Q: What surface of the target does the binder cover?

A: The target is a WYL domain-containing protein from Paenibacillus, possibly just one domain of it. An antibody Fv covers a patch of its strands and the helical stretches beside them. All structures and outcomes here are computed, with no measured affinities behind them.

Q: These are the sequences, numbered sequentially along each chain, with HC for heavy and LC for light.

Target: MPIEKYKGQRIEFIYIDGQKHVSQRIVVVLGVRNGTMFAFDPGKNGPRSFRLDRILAFNPASVHVS

Starting design: VH: EVQLVESGGGLVQPGGSLRLSCAASGFSISEFAIHWVRQAPGKGLEWVASIGTGLGTTSYADSVKGRFTISADTSKNTAYLQMNSLRAEDTAVYYCARRRRFTGSVPFSLAFAYWGQGTLVTVSS VL: DIQMTQSPSSLSASVGDRVTITCRASQSDFSKFLAWYQQKPGKAPKLLIYSVSNLESGVPSRFSGSRSGTDFTLTISSLQPEDFATYYCQQLDASRKYTFGQGTKVELK

In silico complex, binder last:
């Protein structure tokens, strides 16, 4: 899983939750298992999980002008 | 520099097959989805298919579902559009496209910022 | 699927005119990703506006985007000679399907 290659790194992604709310988030990838990304959310100071099928797009979190 | 170069267009008979290539440079297709958009002569833009290798996702417009297959070879940094059972209405210039990298200060930027110059597919008997 | 209806299909205008193009979406809840593109003959489309109202880098400030309900508007405040082109709106839905409007051709006169 290409997203798993970012284990230990920050990613920024767009997520659609079960209520169809769209959010843009930054987390540290901890791992991927059974279609679920496990992550540390620095903004919430705790672990979170995200369904891969609800991630619209992601990229490594960096300061780029593009 | 981000570049996308389409190739593989040409003349093909109805019912035939053709494979288009979208060669990417300046980024890895493992990090960004590749989108195919077509434009029939004198007509508007129509999204065709998308592949996100980083997420293991594909999506297709209803007009091509079952006939077209999008794929990617990350070792060649190239996406492909396999077109089978071609019809006259598939005649178009085919573009590949990519979104720009987003950051926290550029919210919800999923629009296609980078485009190739297109490759012409003509389906004619 | 989201349906996009773009109007007018064509218009004639003079340099200096204010031009307004409308795109109507069938659903409002997924409209956050609406984009506008400019295309000239023989060229690939060029992104103008993303996420309803955000100006793409390098796009002149005479272009702006706005929203009222399910109606989205591209405005060119003072039309320039290089703005004669065809304009498309685009929407993305939650199922990763994209839909373009049918286009609006802006012609001199």
């Amino acid at each position: 899983m290409p997203i798993e290659k970012y284990k230990g790194q920050r990613i920024e992604f767009i997520y659609i939750d079960g209520q169809k709310h769209v959010s843009q988030r930054i987390v540290v990838v901890l791992g991927v298992r059974n279609g679920t990304m496990f992550a540390f959310d620095p903004g919430k100071n705790g672990p979170r999980s995200f369904r891969l099928d609800r991630i619209l797009a992601f990229n490594p979190a960096s300061v780029h002008v593009s | 520099e981000v570049q996308l170069v389409e190739s593989g267009g040409g003349l093909v008979q109805p019912g035939g097959s053709l494979r288009l290539s979208c060669a990417a440079s300046g980024f890895s297709i493992s990090e960004f989805a590749i989108h195919w958009v077509r434009q029939a002569p004198g007509k508007g833009l129509e999204w065709v298919a998308s592949i996100g290798t980083g997420l293991g996702t594909t999506s297709y417009a209803d007009s091509v579902k079952g006939r077209f297959t999008i794929s990617a070879d990350t070792s060649k940094n190239t996406a492909y559009l396999q077109m089978n059972s071609l019809r006259a209405e598939d005649t178009a210039v085919y573009y590949c496209a990519r979104r720009r990298r987003f950051t926290g200060s550029v919210p919800f930027s999923l629009a296609f910022a980078y485009w190739g110059q297109g490759t012409l597919v003509t389906v004619s008997s | 699927d989201i349906q996009m209806t773009q109007s007018p299909s064509s218009l004639s205008a003079s340099v200096g005119d204010r031009v307004t193009i409308t795109c109507r979406a069938s659903q409002s809840d997924f409209s956050k990703f609406l984009a506008w593109y400019q295309q000239k003959p023989g060229k690939a489309p060029k992104l103008l506006i993303y996420s309803v109202s955000n100006l793409e880098s390098g796009v002149p400030s005479r272009f702006s985007g706005s929203r009222s309900g399910t109606d989205f508007t591209l405005t060119i405040s003072s039309l320039q000679p290089e703005d004669f082109a065809t304009y498309y709106c685009q929407q993305l839905d939650a199922s990763r399907k994209y839909t373009f409007g049918q286009g609006t051709k802006v012609e001199l006169k």

Each round edits the parent, the best design so far. What comes of HC E31V and T103H with LC F30Y and R96H?

A: Predicted binding is stronger, and this becomes the parent. In CDR-H1, HC Val31 trades glutamate's hydrogen bond to target Tyr6 for packing against Tyr6, Asn59 and Pro60, plausibly suiting those rings. The backbone hydrogen bond from HC 103 moves from target Gln24 to Glu12. LC Tyr30 only grazes the target, and LC His96 keeps arginine's contact with target Leu56. No single edit can take the credit.

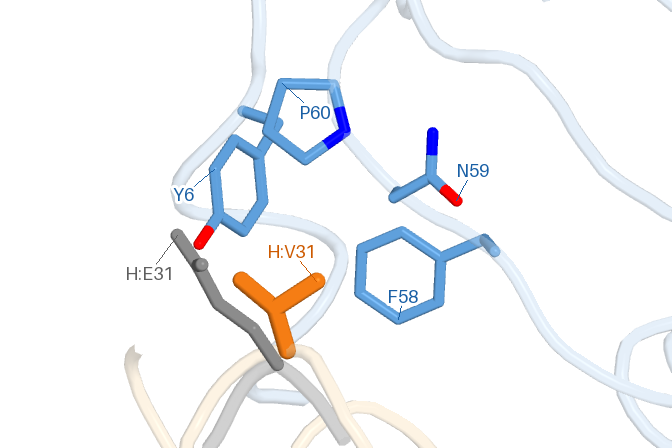
HC E31V beside target Tyr6, Phe58, Asn59 and Pro60, with the old side chain gray, the new orange and target residues blue. Here and below, any dashes link polar atoms that lie close in one sampled model; the text follows the consensus of the predictions, so the two can differ.

Q: What about HC V31D, F102L and H103S?

A: These are predicted to impair binding severely. HC Asp31 gains a salt bridge to target Lys5, but HC Ser103 loses the bond to target Glu12, and HC Leu102 no longer reaches target Phe58. CDR-H2 also loses its hold on target Ile3, Ile55 and Phe58, which may outweigh the new charge pair.

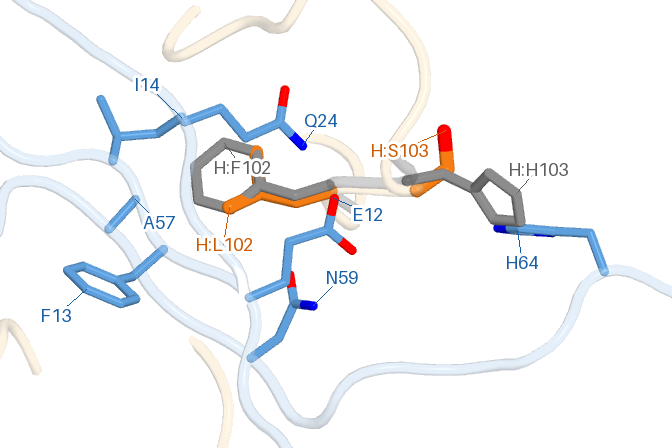
HC F102L and H103S near target Glu12, Ile14, Gln24 and Asn59.

Q: And HC A33G, G52I and F102L?

A: Predicted binding is about the same, so the parent stays. In CDR-H3, HC Leu102 keeps phenylalanine's contacts with target Glu12, Phe13, Ile14, Ala57 and Asn59, dropping only Phe58, so a smaller hydrophobic side chain seems adequate. HC Ile52 brushes target Leu56, and HC 33 still has no steady contact.

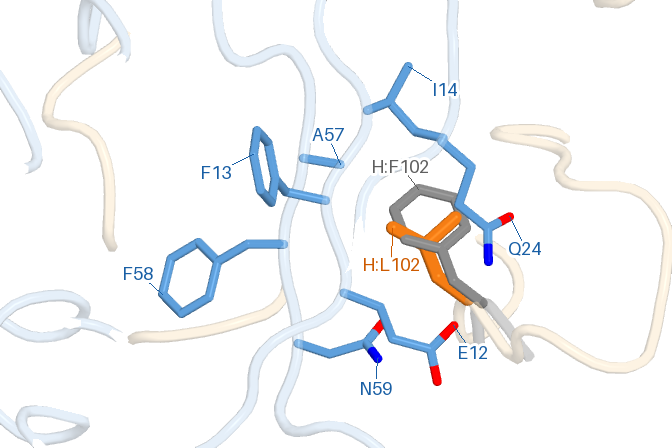
HC F102L against target Phe13, Ile14, Ala57 and Phe58.

Q: How do HC L55E, R99N and F102I fare with LC Y30F?

A: This is expected to be a much weaker binder, with no reliable placement on the target. In the parent, HC Leu55 rests against target Ile55 and Phe58, while HC Arg99 hydrogen-bonds to target Asn59 and the Phe58 backbone. Glutamate probably suits that greasy spot poorly, and asparagine lacks arginine's reach.

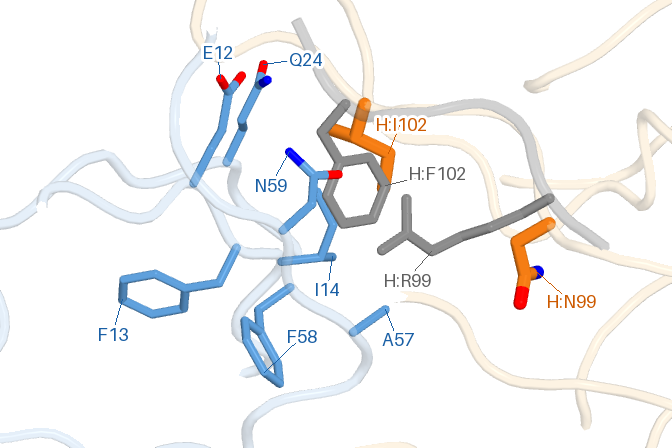
HC F102I and R99N, overlaid on the parent's pose, near target Ile14, Phe58 and Asn59.

Q: What do HC V31Y, L55T, R99F and G104R do?

A: They are expected to hurt badly, and the binding mode becomes uncertain. HC Phe99 cannot make arginine's side-chain hydrogen bonds, and HC Thr55 offers less nonpolar surface than leucine. Either could matter, as could the added bulk at HC 31 and 104.

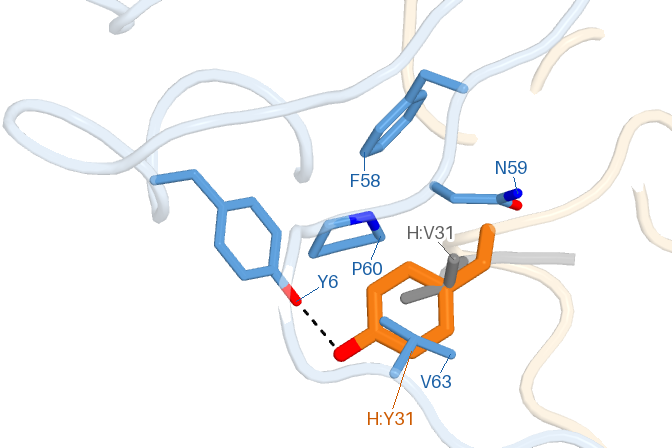
HC V31Y beside target Tyr6, Asn59, Pro60 and Val63.

Q: What about HC T53A, H103T and G104Y with LC D93P?

A: The variant is inferior by the score. Both HC 103 and 104 keep their backbone bonds to target Glu12, HC 53 still skims target Pro2, and LC 93 stays clear. LC Phe33 loses target Leu56, but the contacts do not clearly explain the drop.

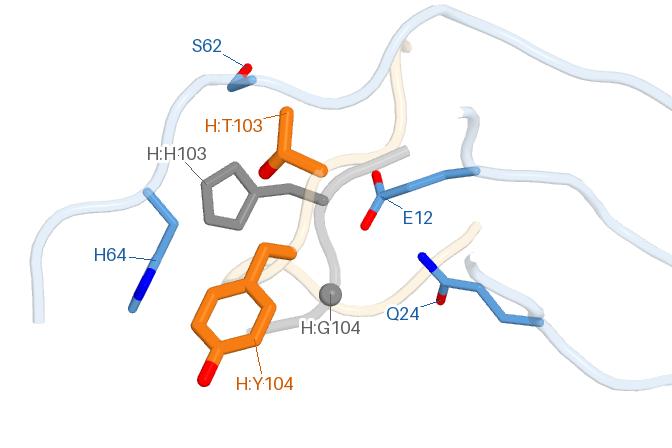
HC H103T and G104Y near target Glu12, Gln24 and His64.

Q: And HC V31E and H103T with LC Y30F and H96N?

A: Predicted binding is far weaker, without a dependable pose. This amounts to the starting design with asparagine at LC 96, in CDR-L3. Arginine and histidine there both lie against target Leu56, so the small, polar asparagine may cover it poorly, though the reversions also undo gains such as HC Val31's packing.

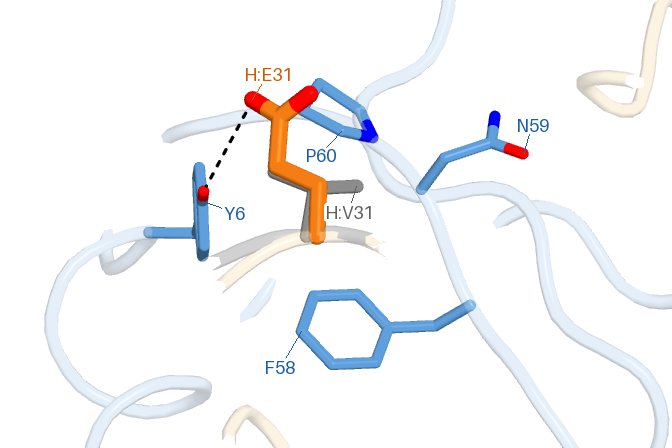
HC V31E beside target Tyr6, Asn59 and Pro60.

Q: How about HC S30T, F32N and H103S?

A: A much weaker binder is expected, and its position is unresolved. The edits remove the HC Phe32 ring that leans on target Asn59 and replace HC His103, whose backbone bonds to target Glu12. Both are plausible causes; HC Ser30 had only grazed the target.

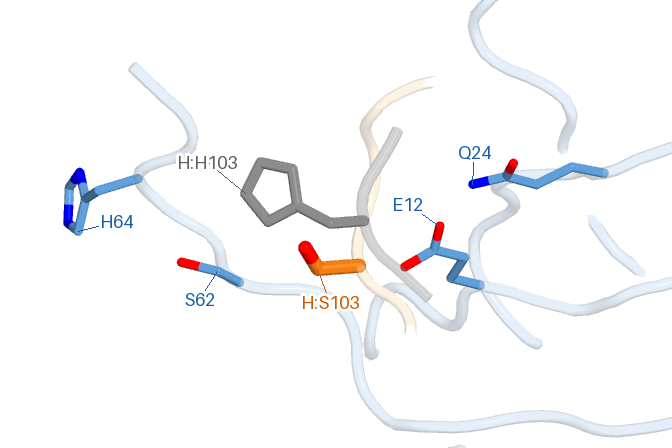
HC H103S near target Glu12, Gln24, Ser62 and His64.

Q: What follows from HC H103S and F108P with LC L92F?

A: By the score it is level with the parent, which stays. HC Ser103 loses the bond to target Glu12, and HC Pro108 keeps target Ile14 and Gln24 but gives up Val22. LC Phe92 newly reaches target Leu56, perhaps compensating, although HC Leu110 and LC Phe33 shift from there to target Ile14.

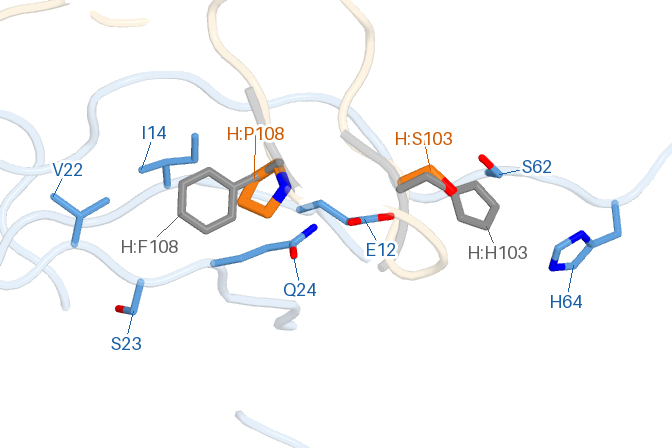
HC F108P and H103S near target Glu12, Ile14, Val22 and Gln24.

Q: What about HC S30T and R99G with LC S31K?

A: The set is predicted to impair binding sharply. HC Gly99 forfeits arginine's packing against target Ala57 and its hydrogen bonds to Phe58 and Asn59. That is the likeliest cause, since HC Thr30 gains contact with target Pro2 and LC 31 stays off the target. New CDR-H3 backbone bonds to target Gln24 apparently cannot compensate.

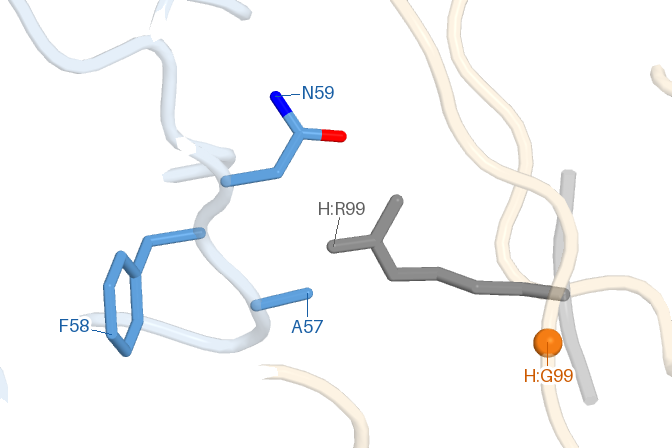
HC R99G beside target Ala57, Phe58 and Asn59.

Q: And HC L55I, R99S and S105Q with LC Y30F?

A: This is far inferior by the score, with no trustworthy pose. HC Ser99 is probably too short for arginine's bonds to target Phe58 and Asn59. HC Ile55 stays hydrophobic but branches differently, and its effect cannot be separated.

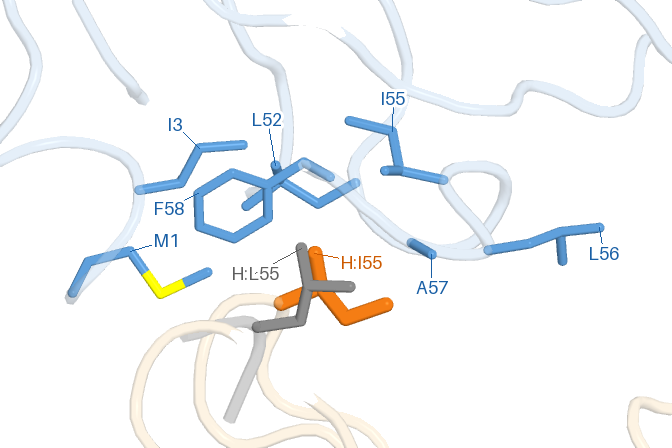
HC L55I among target Ile3, Leu52, Ile55 and Phe58.

Q: How do HC G56I and G104S fare with LC S31Y?

A: They are expected to hurt considerably. HC Ser104 keeps the backbone bond to target Glu12, and LC Tyr31 makes no steady contact. However, HC Gly54 loses its backbone bond to target Ile3, and HC Leu55 slips off target Ile55. Replacing the flexible glycine next to them may distort CDR-H2.

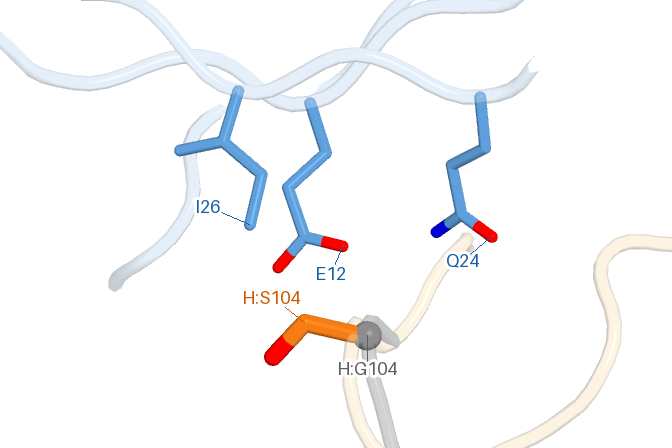
HC G104S near target Glu12, Gln24 and Ile26.

Q: What do HC T53K, L55Y and F108D do?

A: Predicted binding is much weaker, and the complex is poorly defined. HC Asp108 puts a charge where phenylalanine covered target Ile14 and Val22, which is probably costly. HC Tyr55 may also be too large for leucine's place against target Ile55 and Phe58.

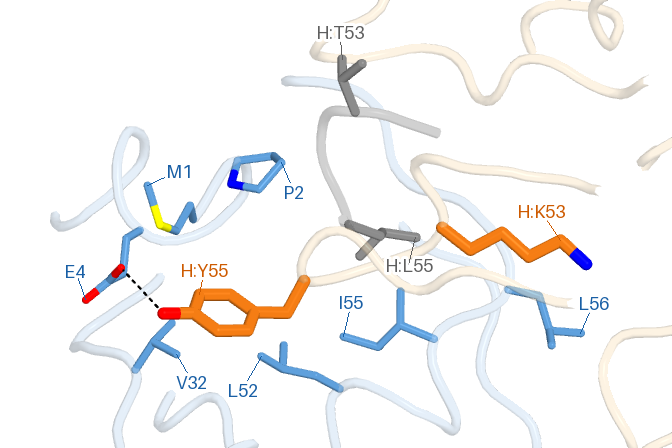
HC L55Y and T53K near target Pro2, Glu4, Leu52 and Ile55.

Q: What about HC V31E, R99D, F102L and H103S?

A: This is expected to be a far weaker binder, with no convincing placement. HC Asp99 reverses arginine's charge and cannot ordinarily donate a hydrogen bond to the target Phe58 backbone. The other edits resemble an earlier unfavorable set, so it may not act alone.

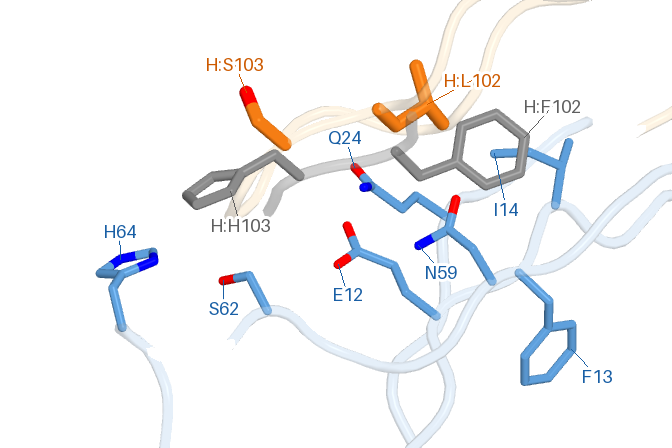
HC F102L and H103S, overlaid on the parent's pose, near target Glu12, Ile14 and Asn59.

Q: And HC L55G, F102Y and H103Y with LC F33Y?

A: These are predicted to impair binding greatly, leaving the pose in doubt. HC Gly55 has no side chain to offer target Ile55 and Phe58. The hydroxyls added at HC 102 and LC 33 may also sit poorly by target Ile14 and Leu56, respectively.

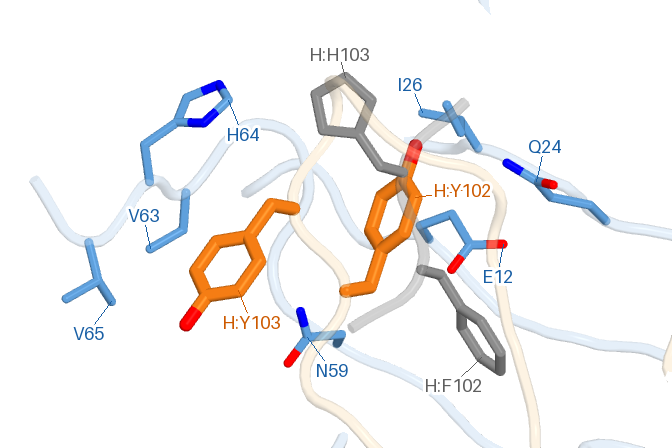
HC F102Y and H103Y near target Glu12, Gln24, Asn59 and His64.

Q: What comes of HC F102L and V106S with LC H96R?

A: The variant is superior by the score and becomes the parent. Restored LC Arg96 still lies against target Leu56 and adds a hydrogen bond to the target Asp53 backbone. HC Leu102 again gives up only target Phe58, and HC Ser106, like valine, just brushes target Gln24. HC Leu110 gains target Ile14, and LC Tyr30 settles against target Val22. The new bond may contribute, but no edit is isolated.

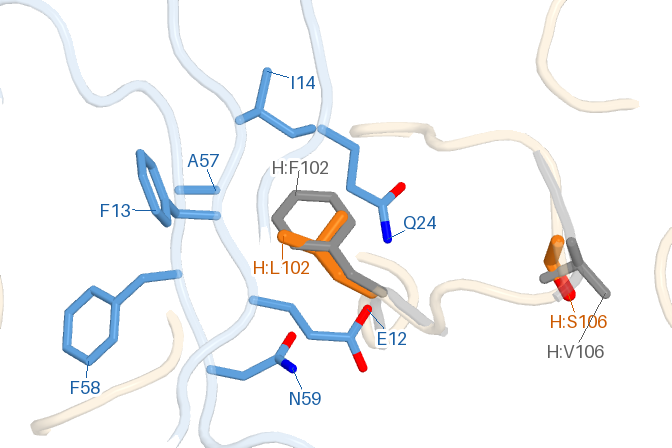
HC F102L and V106S near target Phe13, Ile14, Gln24 and Asn59.

Q: Which design is best overall?

A: That one, carrying HC E31V, F102L, T103H and V106S and LC F30Y relative to the start. It is expected to be a much stronger binder than the starting design, though its predicted interface is only moderately confident.

Final design: VH: EVQLVESGGGLVQPGGSLRLSCAASGFSISVFAIHWVRQAPGKGLEWVASIGTGLGTTSYADSVKGRFTISADTSKNTAYLQMNSLRAEDTAVYYCARRRRLHGSSPFSLAFAYWGQGTLVTVSS VL: DIQMTQSPSSLSASVGDRVTITCRASQSDYSKFLAWYQQKPGKAPKLLIYSVSNLESGVPSRFSGSRSGTDFTLTISSLQPEDFATYYCQQLDASRKYTFGQGTKVELK

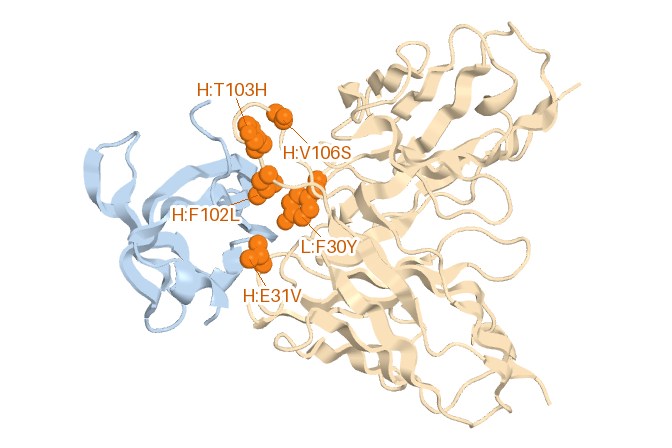
The final complex, with the target pale blue, the binder pale orange and side chains that differ from the start as orange spheres.

Q: What does this target want from a binder?

A: The predictions favor hydrophobic cover held in place by hydrogen bonds to the target backbone. That means arginine at HC 99 for target Phe58 and Asn59, leucine at HC 55 for target Ile55 and Phe58, and leucine or phenylalanine at HC 102 over target Phe13, Ile14 and Ala57. They also favor valine at HC 31 by target Tyr6 and Pro60, and arginine at LC 96 by target Asp53 and Leu56. Nonpolar side chains at HC 108, HC 110 and LC 33 cover target Ile14, Val22 and Leu56.

The predictions argue against replacing HC Arg99 or Leu55, placing acids on the hydrophobic patches, or disturbing the CDR-H2 backbone bond to target Ile3. Because edits came in groups, each preference remains an inference.